# Substitutions in an antibody against HypA

The target is HypA from Candidatus Woesearchaeota, a maturation factor from a family that helps deliver nickel to hydrogenases. The sequence used may cover just one domain.

Target sequence: MHETAIANIVLNDLRKHKNVKAASIEVGELAEVTAAELEEALNALSKIKFEVSEKKAKVRCKCGYEGRPEILERGHHFSVFVCKECGEVPEIVEGNGIRIKDIEIKDYMRKVDVKNE

The site combines one face of a helix, the neighboring strands and nearby loops, with hydrophobic side chains lying among charged ones. The binder is an antibody Fv, made of heavy and light variable domains.

Starting design: VH: EVQLVESGGALVQPGRSLRLSCAASGFSLSGSFIHWVRQAPGKGLEWVSGINLRDVPIGYADSVKGRFTISRDNAKNSLYLQVNSLRAEDTALYYCVKFSLEYDVFTKTATVKPYWGQGTLVTVSS VL: DIVMTQFPLSLPVTPGEPASISCRSSQSLLNYFGYDLLDWYLQKPGQSPQLLIYLVSNRASGVPDRFSGSGSGTDFTLKISRVEAEDVGVYYCMQSLEGNTFGQGTRLEIK

All structures and binding effects here are predictions, not measurements, and may be mistaken. Residues are numbered sequentially along each chain, without an antibody numbering scheme. Binder residues are marked heavy or light, and each step makes one substitution in the best design so far.

## Step 1: light Y32D

Problem. What happens when light Tyr32, in CDR-L1, becomes a small, negatively charged aspartate?

Solution. Predicted affinity falls sharply. The tyrosine lies against target His17, Ile103 and Ile105, whereas the aspartate only grazes target Lys16. Next door, light Phe33 picks up target His17 but loses target Ile100. A carboxylate is costly to pull out of water, so it probably suits this partly hydrophobic patch poorly and may unsettle its neighbor. The tyrosine stays for now.

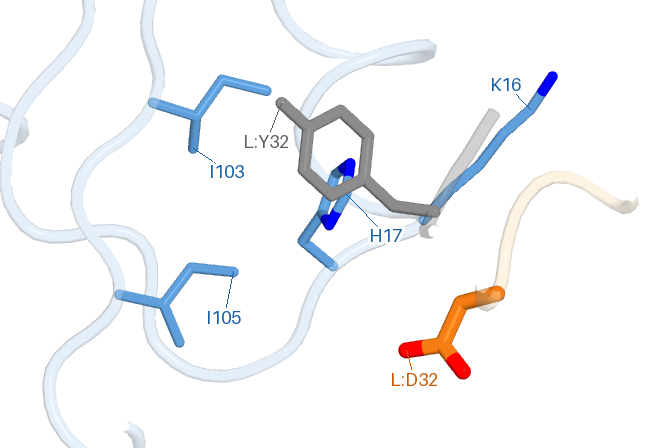
Light Y32D beside target Lys16, His17, Ile103 and Ile105, with the old side chain gray, the new one orange and the target's residues blue. Only one of the repeated predictions is pictured each time, with dashes for its possible hydrogen bonds; the text follows the consensus of the predictions, so the two can differ.

## Step 2: light chain unchanged, heavy P57L

Problem. How does the design respond to leucine in place of heavy Pro57, in CDR-H2?

Solution. The result is a large predicted loss, and the proline is retained. Proline only brushes target Val112, while leucine packs against target Met109. Elsewhere, heavy Asp104 gains packing with target Arg99, heavy Arg54 approaches the similarly charged target Lys49, and light Phe33 loses target Ile103. These mixed changes do not clearly explain so large a drop. One possibility is that proline's rigid ring helps set the loop's shape.

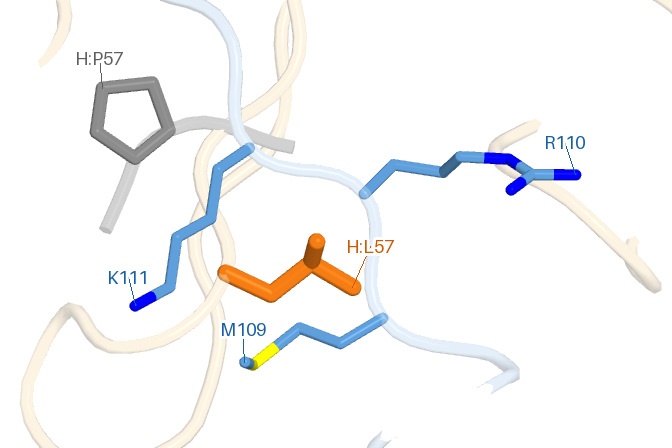
Heavy P57L near target Met109, Arg110 and Lys111, with the old binder laid onto the new pose.

## Step 3: heavy N52H

Problem. Can histidine stand in for heavy Asn52, in CDR-H2?

Solution. Histidine is disfavored by the calculation, so asparagine stays. The asparagine both packs against target Glu104 and hydrogen-bonds to it. Histidine keeps only the packing, and heavy Phe33 loses its own contact with that glutamate. The bulkier ring may crowd a spot that the two binder residues share.

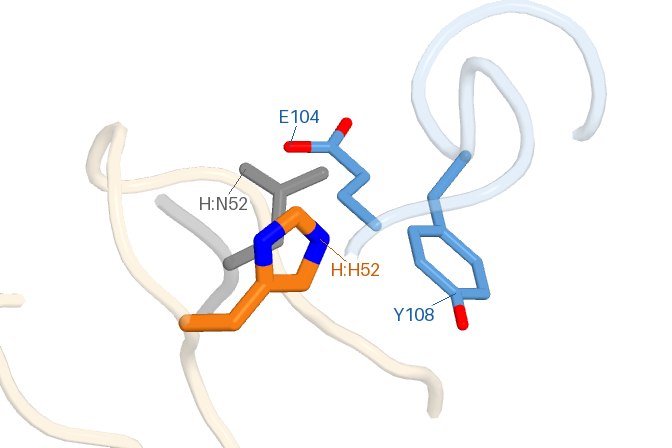
Heavy N52H with target Glu104 and Tyr108.

## Step 4: heavy S100T

Problem. What does an added methyl group do at heavy Ser100, in CDR-H3?

Solution. Predicted affinity is essentially unchanged. Serine makes no consistent contact with the target, and threonine reaches target Lys101. Resting a methyl group against a flexible lysine apparently adds little, and the substitution is not adopted.

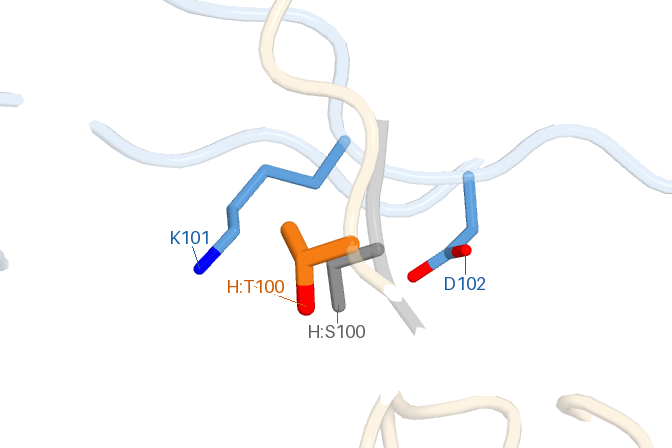
Heavy S100T with target Lys101 and Asp102.

## Step 5: heavy L53Y

Problem. How does tyrosine compare with heavy Leu53, in CDR-H2?

Solution. It comes out far behind in the prediction. Leucine sits on the target's strands, against Ala22, Ala23, Ser24 and Asp102. The tyrosine variant cannot be placed reliably, so its contacts are unknown. A plausible reading is that leucine fits closely over these small residues and a long, rigid ring does not. Leucine is kept.

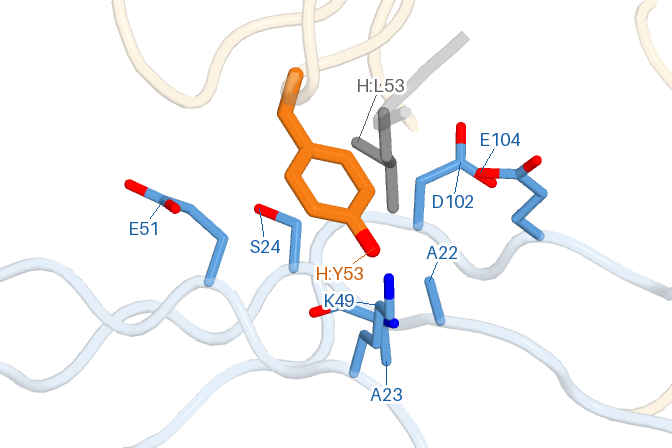
Heavy L53Y among target Ala22, Ala23, Ser24, Asp102 and Glu104.

## Step 6: heavy Y103M

Problem. What follows from exchanging heavy Tyr103, in CDR-H3, for a flexible methionine?

Solution. Predicted affinity falls, and the tyrosine remains. Both residues touch target Asp13 and form a backbone-to-backbone hydrogen bond with target Ile100, but only tyrosine also packs against that isoleucine. With methionine, light Phe33 loses target Ile100 too, and the salt bridge from heavy Glu102 to target Arg99 disappears. The ring seems both to cover hydrophobic surface and to steady the residues around it.

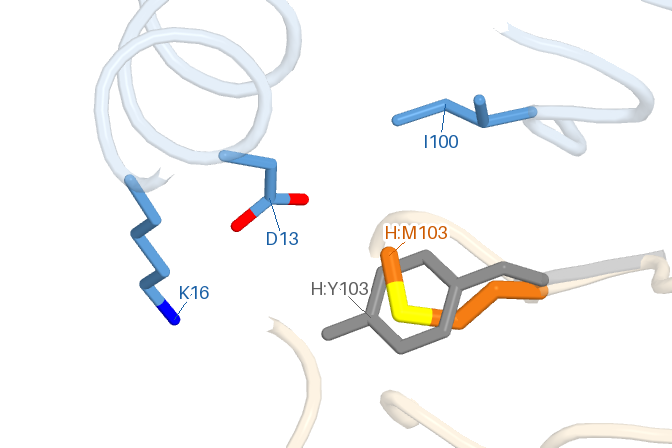
Heavy Y103M with target Asp13, Lys16 and Ile100.

## Step 7: heavy N52D

Problem. What if heavy Asn52 becomes aspartate, which has nearly the same shape but carries a charge?

Solution. The two are about level in the prediction, and asparagine is kept. Aspartate gives up the hydrogen bond to target Glu104 and brings a negative charge close to it, yet still packs there and adds target Tyr108. Heavy Asp104 gains packing with target Arg99, while light Tyr32 trades target Ile103 for Lys16.

New packing may offset the repulsion. Since histidine and aspartate both lose the hydrogen bond and only histidine is penalized, compact size probably matters more than that bond.

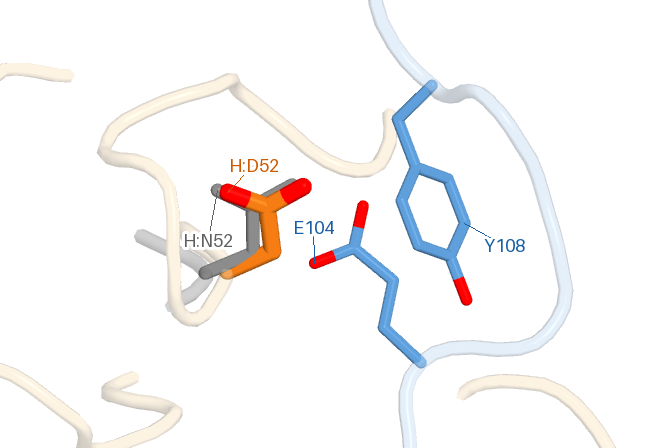
Heavy N52D with target Glu104 and Tyr108.

## Step 8: heavy E102R

Problem. What is the effect of reversing the charge of heavy Glu102, in CDR-H3?

Solution. The calculation strongly disfavors arginine, so the glutamate stays. Although it lies near the acidic target Glu26, the glutamate forms salt bridges with target Arg99 and Lys101 and packs along the lysine. No dependable pose emerges for the variant. Arginine would presumably turn both attractions into repulsions, outweighing any benefit from target Glu26.

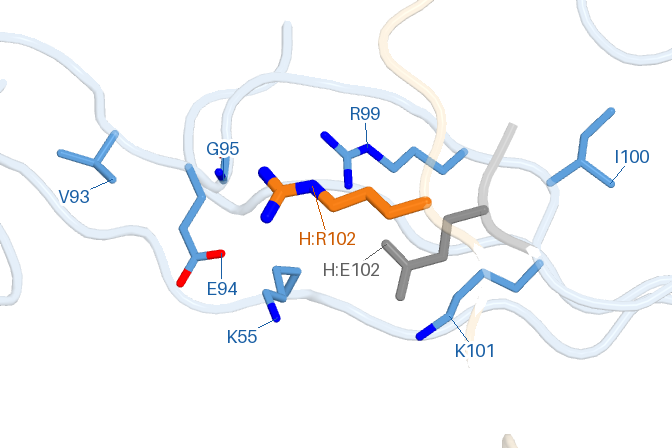
Heavy E102R near target Glu94, Arg99, Ile100 and Lys101, with the variant laid onto the earlier design's pose.

## Step 9: light F33W

Problem. How does the design fare when light Phe33, in CDR-L1, grows into tryptophan?

Solution. Predicted affinity rises, and this variant becomes the best design so far. Phenylalanine packs against target Ile100 and Ile103. Tryptophan keeps both, extends to target Asp13, Lys16 and His17, and hydrogen-bonds to the backbone of target Asp13. Its larger ring system and NH donor seem well matched to a place where hydrophobic strand residues meet the polar end of the helix.

Meanwhile, heavy Phe33 gains target Tyr108, and light Tyr32 shifts from target Ile103 to Lys16.

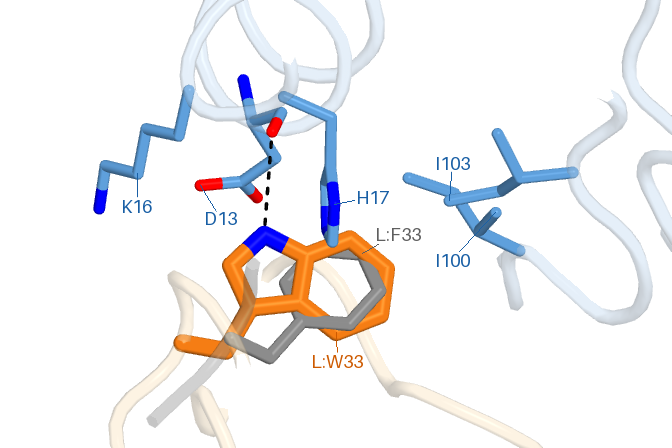
Light F33W with target Asp13, Lys16, His17, Ile100 and Ile103.

## Step 10: heavy V105N

Problem. With light Trp33 in place, what does asparagine do at heavy Val105, in CDR-H3?

Solution. It brings a steep predicted loss and is discarded. Valine nestles among target Ile9, Val10, Ile98 and Ile100, and its backbone hydrogen-bonds to that of target Ile98. The variant's pose is too uncertain to interpret. An amide would probably find few polar partners among these hydrocarbon side chains, and asparagine is also less inclined than valine to adopt an extended backbone.

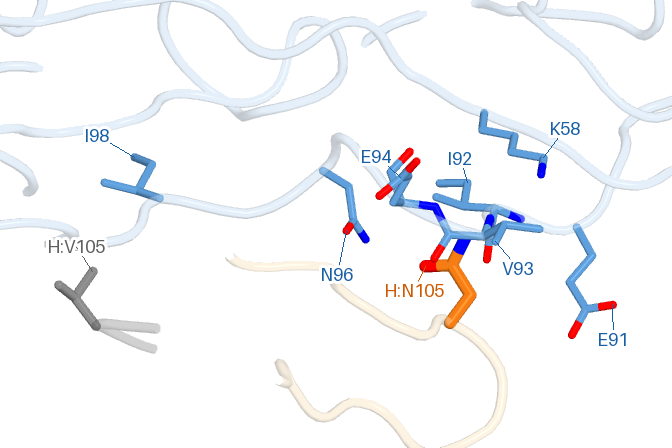
Heavy V105N near target Ile92, Val93, Asn96 and Ile98, with the variant laid onto the earlier design's pose.

## Step 11: heavy I58M

Problem. Does it matter whether heavy Ile58, in CDR-H2, is replaced by the unbranched methionine?

Solution. The calculation shows no clear preference, and isoleucine is retained. It makes only glancing contact with target Tyr108 and Val112, and methionine is just as marginal against target Lys111. Heavy Arg54 gains packing with target Ala22, to no evident effect. This position at the rim seems to accept either hydrophobic shape.

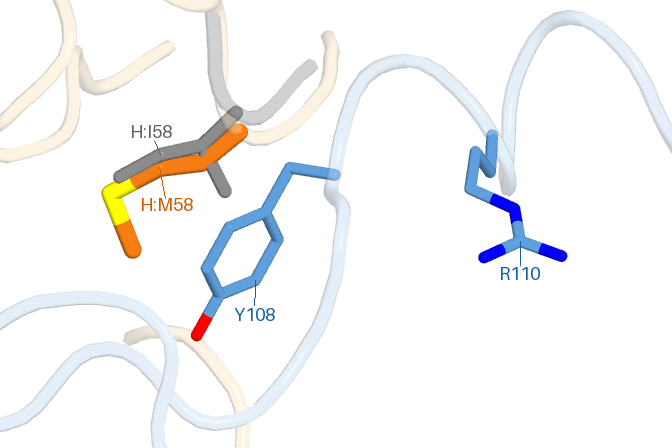
Heavy I58M with target Tyr108 and Arg110.

## Step 12: light Y32I

Problem. Now that its neighbor is tryptophan, how does light Tyr32 take to becoming isoleucine?

Solution. Isoleucine comes out behind in the prediction and is not carried forward. Tyrosine now packs against target Lys16 and His17, while isoleucine touches only the histidine. Heavy Phe33 also loses target Tyr108. Hydrophobic character alone appears insufficient here, and branching next to the backbone may restrict how the loop settles.

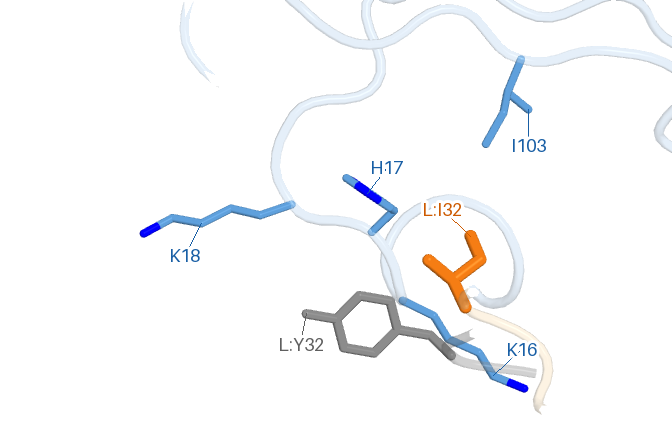
Light Y32I with target Lys16, His17, Lys18 and Ile103.

## Step 13: light Y32G

Problem. What happens if light Tyr32 loses its side chain altogether and becomes glycine?

Solution. This yields a predicted gain, and the variant, which also carries light Trp33, is the new best design so far. The packing against target Lys16 and His17 gives way to a hydrogen bond from the glycine backbone to target His17. Heavy Lys108 adds packing with target Asp13, while heavy Phe106 loses target Ile9.

Glycine may let the loop approach or turn in a way that tyrosine, isoleucine and aspartate do not. Aspartate was tried beside phenylalanine, however, and glycine only beside tryptophan, so the benefit could depend on that neighbor.

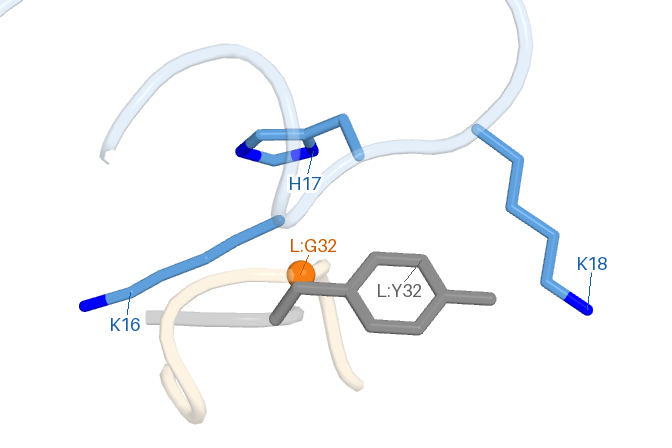
Light Y32G with target Lys16, His17 and Lys18.

## Step 14: heavy F33I

Problem. What comes of replacing heavy Phe33, in CDR-H1, with the smaller isoleucine?

Solution. Predicted affinity holds roughly steady, and phenylalanine stays. The ring touches target Asp102, Ile103, Glu104 and Tyr108, whereas isoleucine keeps only the aspartate. Heavy Arg54 gains packing with target Lys21. The contacts do not readily explain the tie, though the ring's broad coverage may simply contribute less than it appears to.

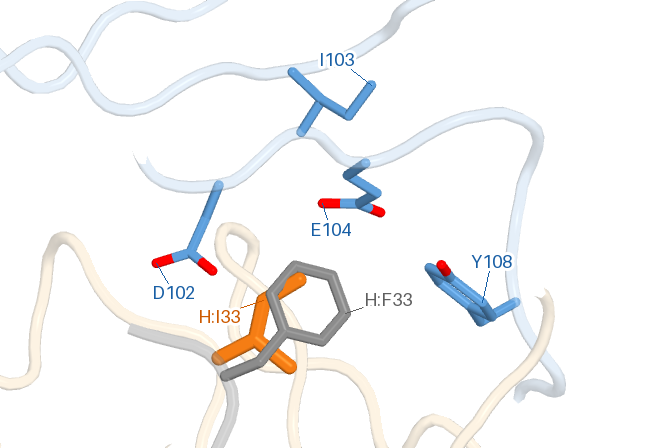
Heavy F33I with target Asp102, Ile103, Glu104 and Tyr108.

## Step 15: heavy S100T

Problem. With light Gly32 and Trp33 both present, how does threonine fare at heavy Ser100?

Solution. Again there is no appreciable predicted change, and serine is kept. Threonine reaches target Lys101, where serine has no stable contact. Heavy Arg54 gains packing with target Lys49, and heavy Phe106 loses target Ile6. The same result in two backgrounds suggests that the extra methyl group matters little.

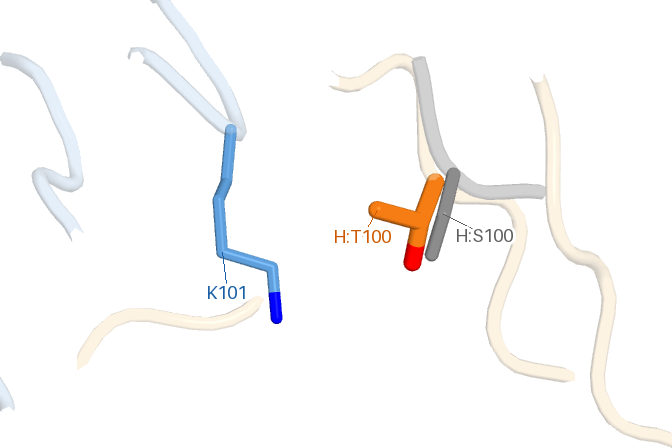
Heavy S100T with target Lys101.

## The resulting design: light Y32G+F33W

The best design overall carries light Y32G+F33W and the original heavy chain. It comes out far ahead of the start in the prediction, and its interface is modelled with confidence.

Final design: VH: EVQLVESGGALVQPGRSLRLSCAASGFSLSGSFIHWVRQAPGKGLEWVSGINLRDVPIGYADSVKGRFTISRDNAKNSLYLQVNSLRAEDTALYYCVKFSLEYDVFTKTATVKPYWGQGTLVTVSS VL: DIVMTQFPLSLPVTPGEPASISCRSSQSLLNGWGYDLLDWYLQKPGQSPQLLIYLVSNRASGVPDRFSGSGSGTDFTLKISRVEAEDVGVYYCMQSLEGNTFGQGTRLEIK

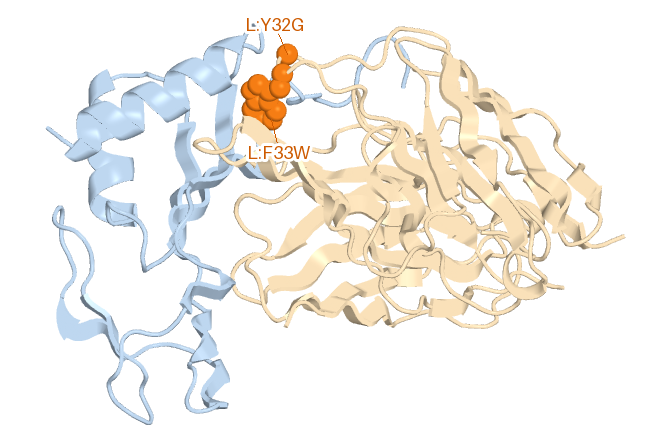
The whole final complex, with the target pale blue, the binder pale orange and the substituted positions, light Y32G+F33W, as orange spheres.

## What this target wants from a binder

The predictions favor a CDR-H3 that pairs its backbone with target Ile98 and Ile100 and covers the hydrophobic surface between helix and strand. That means a compact nonpolar residue such as heavy Val105 and an aromatic one such as heavy Tyr103, with the acidic heavy Glu102 facing target Arg99 and Lys101. Heavy Phe106 on target Ile6 and Ile98, and heavy Lys108 paired with target Asp13, also belong to the modelled interface, though neither was varied.

At the end of the helix, the calculation prefers light Trp33, a large ring that can donate a hydrogen bond, beside light Gly32, whose backbone reaches target His17. In CDR-H2 it favors the moderate bulk of heavy Leu53 over target Ala22 and Ala23, a small polar residue at heavy 52 beside target Glu104, and proline at heavy 57. Heavy positions 33, 58 and 100 tolerate the conservative substitutions tried.

The predictions argue against a positive charge at heavy 102, a polar amide at heavy 105, methionine at heavy 103, rings at heavy 52 or 53, leucine at heavy 57, and aspartate or isoleucine at light 32. Added contact alone is a poor guide to predicted affinity, since reaching a new target residue can accompany a loss and removing a side chain can bring a gain.